Client: The target is O-acetyl-ADP-ribose deacetylase from the Asgard group: MERKVGAVVVKTYMGDITELTVDAIANAANSDLWMGSGVAGAIKSKGGQQIEDEALSMGPIRPGEAVMTTAGVLPSKYVIHCAGMPPGGKATYWKVLSSVQAALNIASNHNLSSVAFPAIGAGVGGLAEEQSAKAIIEGIAHYSRKPSSVKEITVVGLNKSMCDCFCNAIKECEEQES

My starting minibinder is: EIEDLSEEEFDDLLAEEIQEYQENKSSPEKTREFRDFLDEVIENGAPEGFRVERDGDKFTIYRGDIFLEPDLKLPQ

The two are predicted to dock like this:
């Protein structure tokens, strides 16, 4: 699915976010910024330990915030670590939405054109997939009301269920804007 | 008291209130409770960096440049 949401084009992708060639991919981070499992584990494993070392030097941050690191050997240029939860804790709608907007602020301030987001908060963070998708899309929609350098956003699900949640959230967003 | 909360305590309270609303959007009572919370924030104030604005049934919640506009219309 591909749709215009305000000033950006949002598209869904089913697959591995670490394989994408975009300016930045987002990490589903905790606020201490260590990278253990899930999306964070995959980013560290495929991109290298340097990513975690850089993130730790910038932390800790608060849930709802974000920081940017290099992407090691990943095809993307940067990783933006979106802290949707405290370490070992639960993600919430507000913190996920806040971290997405924080990440887009960082991307815009660095003149990035393309960003990809995973299902932040839906894994170990315990947020329902539907709620994760809605928080991410609403955060994108609110941010995208004004033009910025960011023109394309990819929302990434590992499976059909998560991608359907993103698709439903995008459709709901279009209906509210009509 | 809301005005006595630190920024972090308020942000956590706000996260809890938003989560409750999001999980119960079909409930007029839960929507009314969230509206009452937001009106209390407007009336009593919020920690530095936060504000809530209201225009009729439209609420906007700010944390710095980050914001959320919940649709809080109640059925007739």
């Amino acid at each position: 699915m591909e749709r215009k949401v305000g000033a950006v084009v949002v598209k869904t992708y089913m697959g591995d976010i670490t394989e994408l060639t975009v300016d930045a991919i987002a990490n589903a981070a905790n606020s201490d910024l260590w990278m253990g499992s899930g999306v964070a584990g995959a980013i560290k494993s495929k991109g290298g330990q340097q990513i975690e070392d850089e993130a730790l030097s910038m932390g800790p941050i608060r849930p709802g915030e974000a920081v940017m690191t290099t992407a090691g050997v990943l095809p993307s240029k940067y990783v933006i670590h979106c802290a949707g939860m405290p370490p070992g804790g639960k993600a919430t709608y507000w913190k996920v939405l806040s971290s997405v907007q924080a990440a887009l602020n960082i991307a815009s301030n660095h003149n990035l054109s393309s960003v990809a987001f995973p299902a932040i908060g839906a894994g170990v963070g315990g947020l329902a997939e539907e709620q994760s998708a809605k928080a991410i899309i609403e955060g994108i929609a609110h941010y995208s009301r004004k033009p910025s350098s960011v023109k394309e956003i990819t929302v990434v699900g590992l499976n059909k269920s998560m991608c359907d949640c993103f698709c439903n959230a995008i459709k709901e967003c279009e209906e509210q804007e009509s | 008291e809301i005005e006595d909360l630190s920024e972090e305590e308020f942000d956590d309270l706000l996260a809890e209130e938003i989560q409750e609303y999001q999980e119960n959007k079909s409930s007029p009572e839960k929507t009314r409770e969230f509206r009452d919370f937001l009106d209390e924030v407007i009336e009593n104030g919020a920690p530095e960096g936060f504000r809530v604005e209201r225009d009729g049934d439209k609420f906007t919640i700010y944390r710095g440049d980050i914001f959320l506009e919940p649709d809080l219309k109640l059925p007739q």

How does it sit?

Consultant: The structures and binding effects here are all computed estimates that experiments would have to confirm. The binder's first helix lies against target Tyr93, Trp94 and Lys95, with Asp11 and Asp12 forming salt bridges to the lysine. Its third strand, Ile66 to Leu68, runs from target Trp94 and Gln101 to Glu138 and His142. Binder Glu7 and Glu69 pair with target Arg62 and Arg145, respectively.

Client: Would you estimate that D11W/D12Q strengthens, weakens or preserves binding?

Consultant: Weakens it greatly, by this estimate, leaving no reliable pose. Both aspartates pair with target Lys95, and Asp11 also hydrogen-bonds to target Trp94. Neutral replacements probably leave the lysine's charge unanswered.

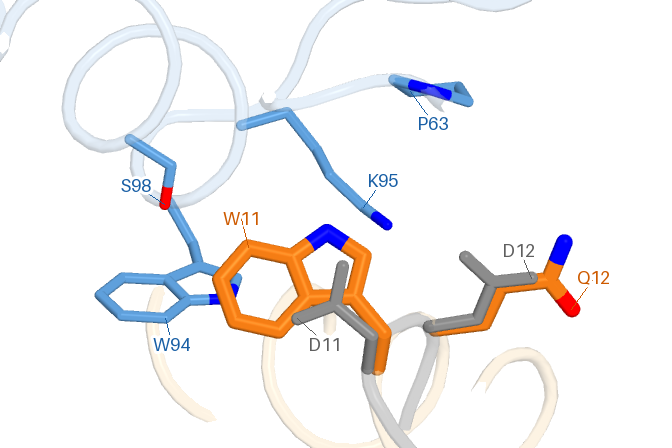
D11W/D12Q on the starting pose near target Trp94 and Lys95, with old side chains gray, new ones orange and target residues blue. Only one of the repeated predictions is pictured each time, with dashes for its possible hydrogen bonds; the text follows the consensus of the predictions, so the two can differ.

Client: How does I42V/L68Y alter recognition of the target?

Consultant: Predicted recognition improves, and this candidate becomes the current lead. Leu68 touches target Trp94 and Glu138; tyrosine keeps those and reaches Tyr93 and Leu97, plausibly because its broad ring covers more of that largely hydrophobic patch. Binder Glu69 also gains a backbone hydrogen bond to target His142. Position 42, in the second helix, makes no lasting contact, though its contribution cannot be separated.

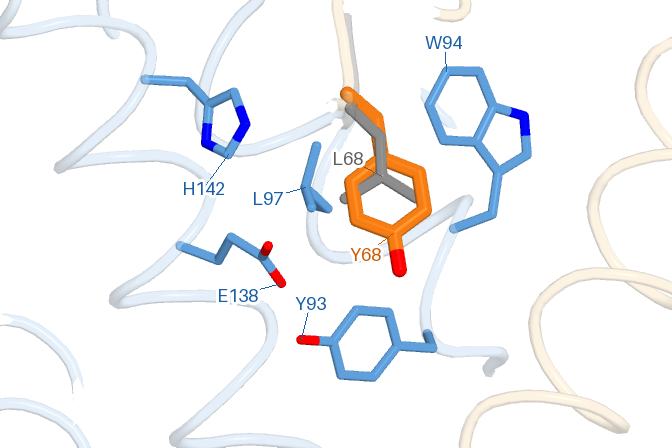
L68Y among target Tyr93, Trp94, Leu97 and Glu138.

Client: Does D12P/D65E/F67Y/E69P make it a weaker binder?

Consultant: Yes, much weaker in the prediction, with no dependable placement. Proline removes the charges that pair with target Lys95 and Arg145, and may distort the first helix. Asp65 only grazes the target, while Phe67 rests on target His142 and Arg145; the effects of lengthening one and adding a hydroxyl to the other remain unclear.

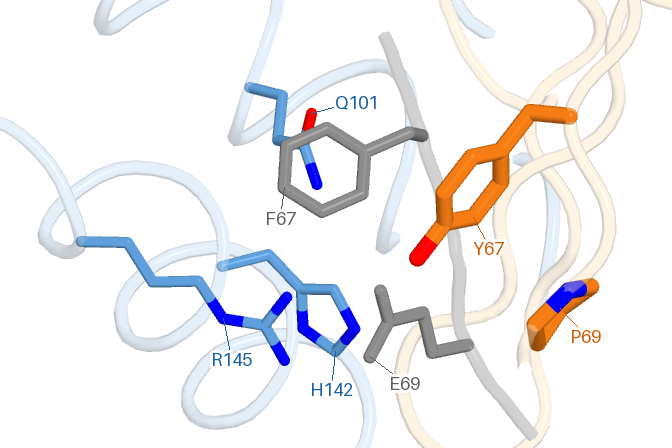
F67Y/E69P on the lead's pose, near target Gln101, His142 and Arg145.

Client: Is it correct that E8Q/R63T outperforms the current lead?

Consultant: No, it is predicted to underperform. Arg63, in the second strand, hydrogen-bonds to the backbone of target Gly64. Threonine still touches target Trp94 but seems too short for that bond. In the first helix, Gln8 nearly loses Glu8's contact with target Arg62, and Asp12's salt bridge disappears.

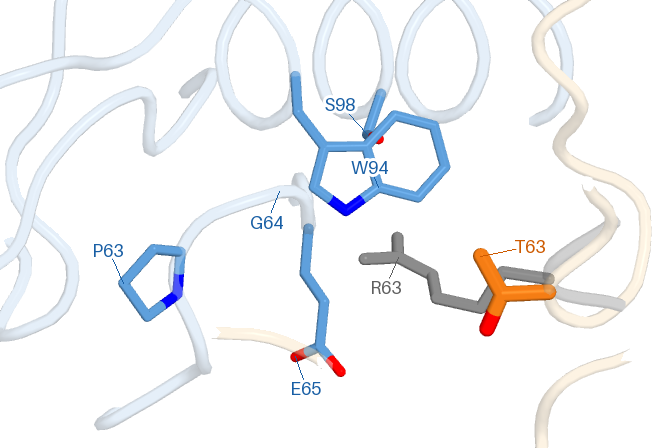
R63T near target Gly64 and Trp94.

Client: What is your estimate for D11Q/Q22N/R63K/D71G?

Consultant: Far weaker binding is expected, and no convincing pose emerges. Gln11 lacks the charge for target Lys95, and Lys63 keeps its charge but may not reproduce arginine's bond to target Gly64. Asn22 shortens a side chain resting on target Tyr93, while loop residue Asp71 has little contact to lose. No single replacement can be blamed.

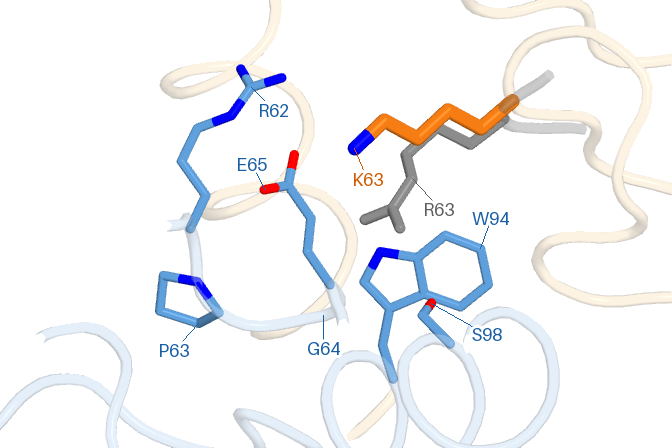
R63K on the lead's pose, near target Gly64 and Trp94.

Client: What does Y68W/E69P do to recognition?

Consultant: It worsens sharply in the model. Trp68 keeps the packing against target Tyr93, Trp94 and Leu97 and hydrogen-bonds to Glu138, but Pro69 gives up the links to target His142 and Arg145. Binder Ile18 and Ile66 also lose contact with target Tyr93 and Trp94, respectively, so the larger ring may crowd its neighbours.

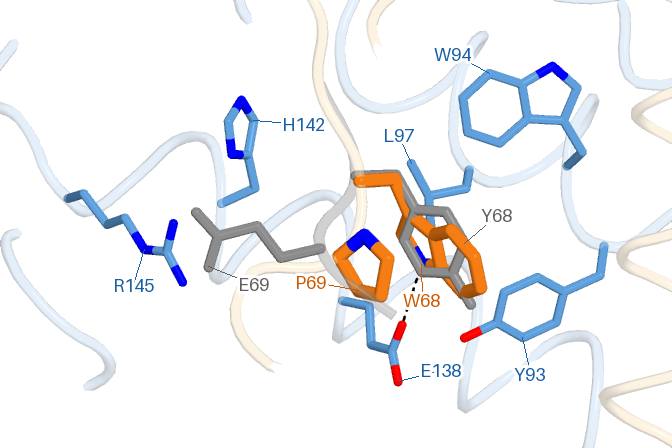
Y68W/E69P beside target Tyr93, Trp94, His142 and Arg145.

Client: I wonder whether D11Y/Y68H weakens the binder.

Consultant: Considerably, by prediction; it finds no trustworthy pose. Tyr11 cannot form Asp11's salt bridge with target Lys95, and the smaller, more polar His68 probably suits the patch around target Trp94 and Leu97 less well.

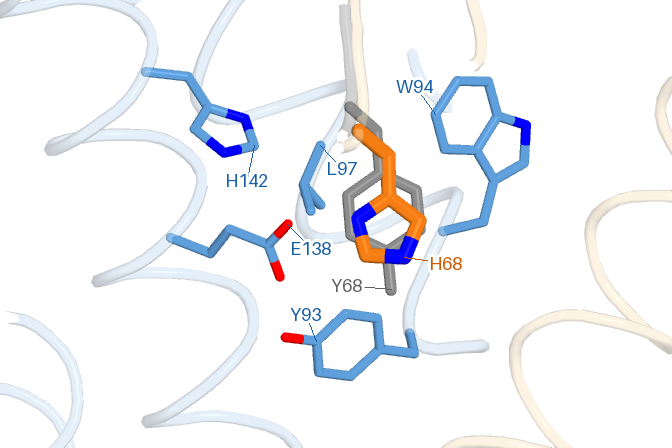
Y68H near target Tyr93, Trp94, Leu97 and Glu138.

Client: Is it fair to say F67Q/E69F beats the current lead?

Consultant: No, it is computed to fall far behind, without a settled pose. The lead meets target His142 and Arg145 with a ring at 67 and an acid at 69. Moving the ring to 69 and dropping the acid probably sacrifices both packing and charge pairing.

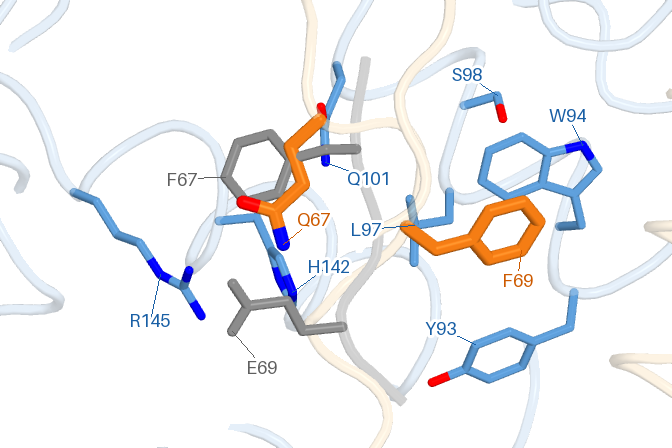
F67Q/E69F on the lead's pose, near target His142 and Arg145.

Client: Does A15S/Q19R/D65N/I66T strengthen, weaken or preserve binding?

Consultant: Weakens it, by this estimate. Ser15 and Asn65 gain hydrogen bonds to target Thr92 and Asn105, respectively. However, Arg19 loses Gln19's bond to the backbone of target Tyr93, the smaller, polar Thr66 no longer reaches target Trp94 or Ser98, and Asp11's salt bridge goes. Those losses apparently outweigh the new bonds.

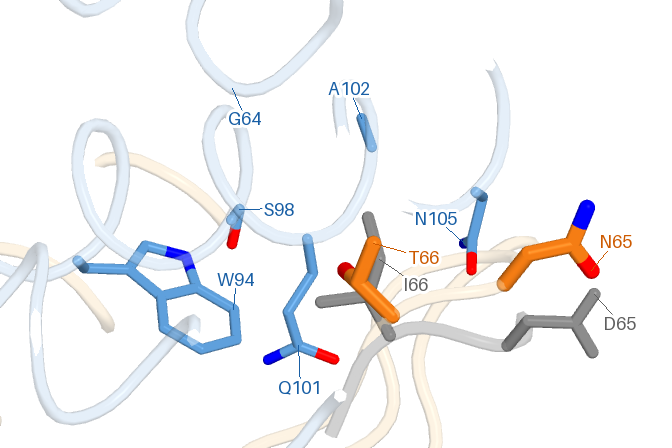
D65N/I66T near target Trp94, Ser98, Gln101 and Asn105.

Client: How does E7K/Q22K affect recognition?

Consultant: Predicted recognition is essentially unchanged, so the lead stays. Lys7 forfeits the salt bridge with target Arg62, while Lys22 keeps touching target Tyr93 and gains one with Glu138. The changes may cancel, or neither may matter much.

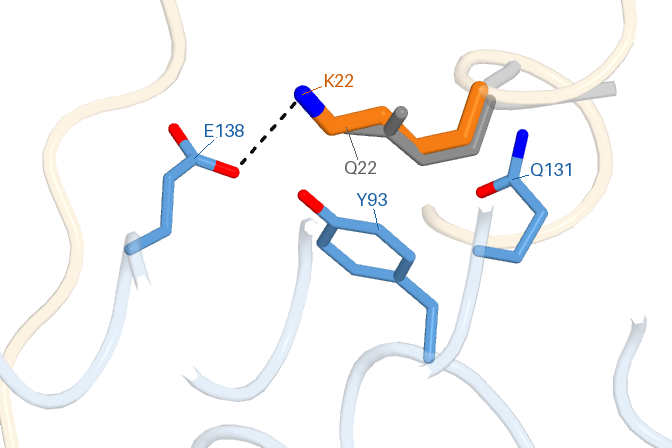
Q22K near target Tyr93 and Glu138.

Client: Might Q22M/E23D/V41I/I61T give a weaker binder?

Consultant: Not weaker but stronger, in the prediction, and it becomes the current lead. Met22 offers target Tyr93 a more hydrophobic partner than glutamine. Asp23 hydrogen-bonds to target Gln131, which Glu23 does not hold, and binder Gln19 joins it. Binder Asp65 now bonds to target Asn105, and Phe67 takes over Glu69's backbone bond to His142. Position 41 stays off the interface and 61 only brushes target Trp94. The credit belongs to the set.

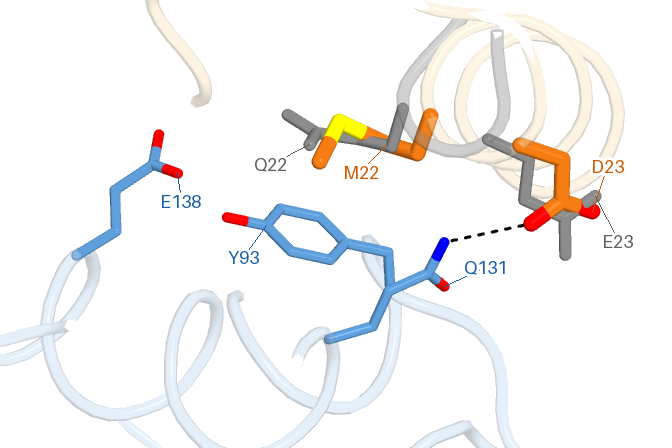
Q22M/E23D near target Tyr93 and Gln131.

Client: Does E8D/D23E/D65P/F67L outperform that lead?

Consultant: It underperforms, by this estimate. Asp8 gains a salt bridge with target Arg62, but Glu23 and Pro65 lose the hydrogen bonds to target Gln131 and Asn105. Leu67 loses the packing on target Arg145 and the backbone bond to His142, suggesting that a flat ring fits there better.

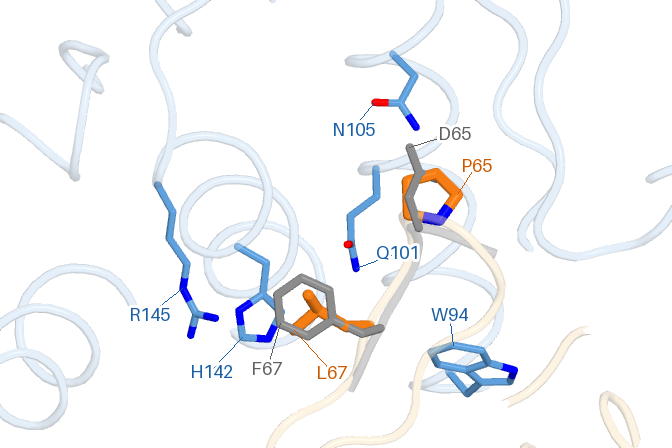
D65P/F67L near target Gln101, Asn105, His142 and Arg145.

Client: Which way would you expect E7Q/Q19I/R63Q/I66F to move binding?

Consultant: Strongly downward, by prediction, with no credible pose. Glu7 now hardly meets target Arg62, so the others are likelier causes. The Ile19 side chain cannot hydrogen-bond to target Tyr93 or Gln131, Gln63 may fall short of target Gly64, and Phe66 may be too bulky for isoleucine's place between target Trp94 and Ala102.

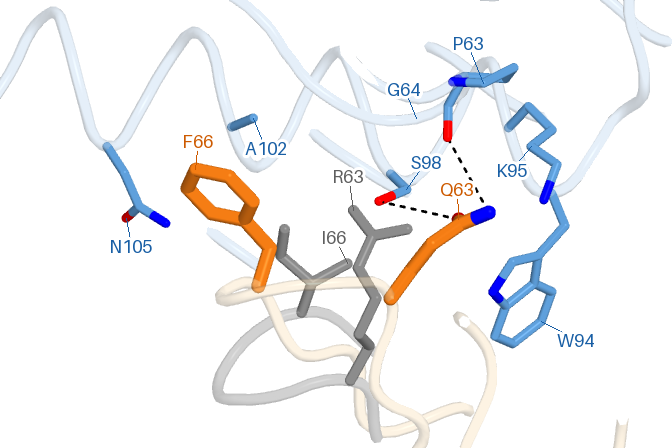
R63Q/I66F on the lead's pose, near target Gly64, Trp94 and Ala102.

Client: How does M22F/Y68F change recognition?

Consultant: Modelled recognition worsens. Phe22 still touches target Tyr93 and adds Lys134, while Phe68 keeps tyrosine's partners. Binder Arg63 slips off target Trp94, but the contacts do not clearly explain the decline.

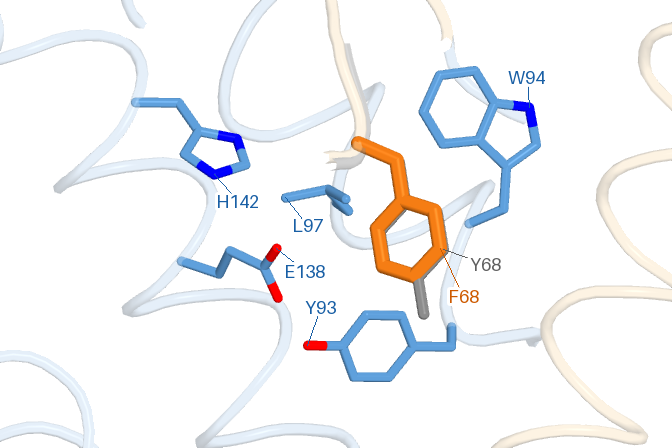
Y68F among target Tyr93, Trp94, Leu97 and Glu138.

Client: Could you tell me whether D11N/F67A weakens it?

Consultant: Yes, weaker binding is predicted. Asn11 keeps the hydrogen bond to target Trp94 but, being neutral, loses the salt bridge with Lys95. Ala67 keeps its backbone bond to target Gln101, yet loses the one to His142 and the packing on Arg145. Binder Arg63 also releases target Gly64. Lost charge and lost bulk could both contribute.

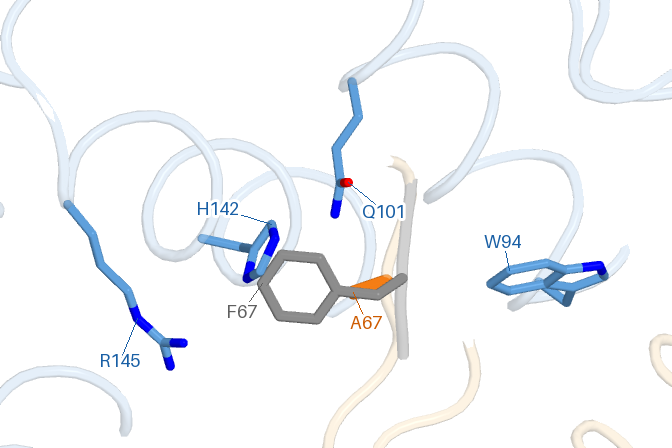
F67A near target Gln101, His142 and Arg145.

Client: Which design comes out best, and what does this target want?

Consultant: The best carries I42V/L68Y and Q22M/E23D/V41I/I61T, and is predicted to bind far better than the start, with a confidently modelled interface: EIEDLSEEEFDDLLAEEIQEYMDNKSSPEKTREFRDFLDEIVENGAPEGFRVERDGDKFTTYRGDIFYEPDLKLPQ

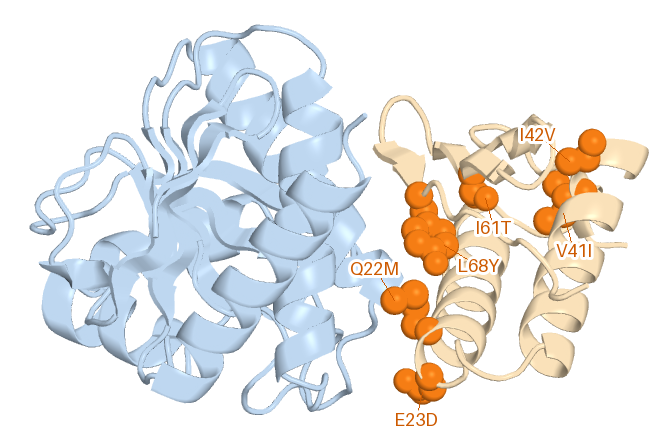
The final complex, with the target pale blue, the binder pale orange and side chains that differ from the start as orange spheres.

Consultant: The predictions favor hydrophobic cover around target Tyr93 and Trp94, supplied by binder Leu14, Ala15, Ile18, Met22, Ile66 and Tyr68, with Phe67 against target His142 and Arg145. Around that core they favor acids at 11 and 12 for target Lys95 and at 69 for Arg145. They also favor hydrogen bonds from binder Arg63 to target Gly64, Gln19 and Asp23 to Gln131, and Asp65 to Asn105. Binder position 7 looks more tolerant.

They disfavor neutralizing Asp11, replacing Arg63, shrinking Phe67, departing from Ile66 or Tyr68, and putting proline at 12, 65 or 69. Every candidate combines replacements, so these preferences are inferred from patterns rather than from isolated changes.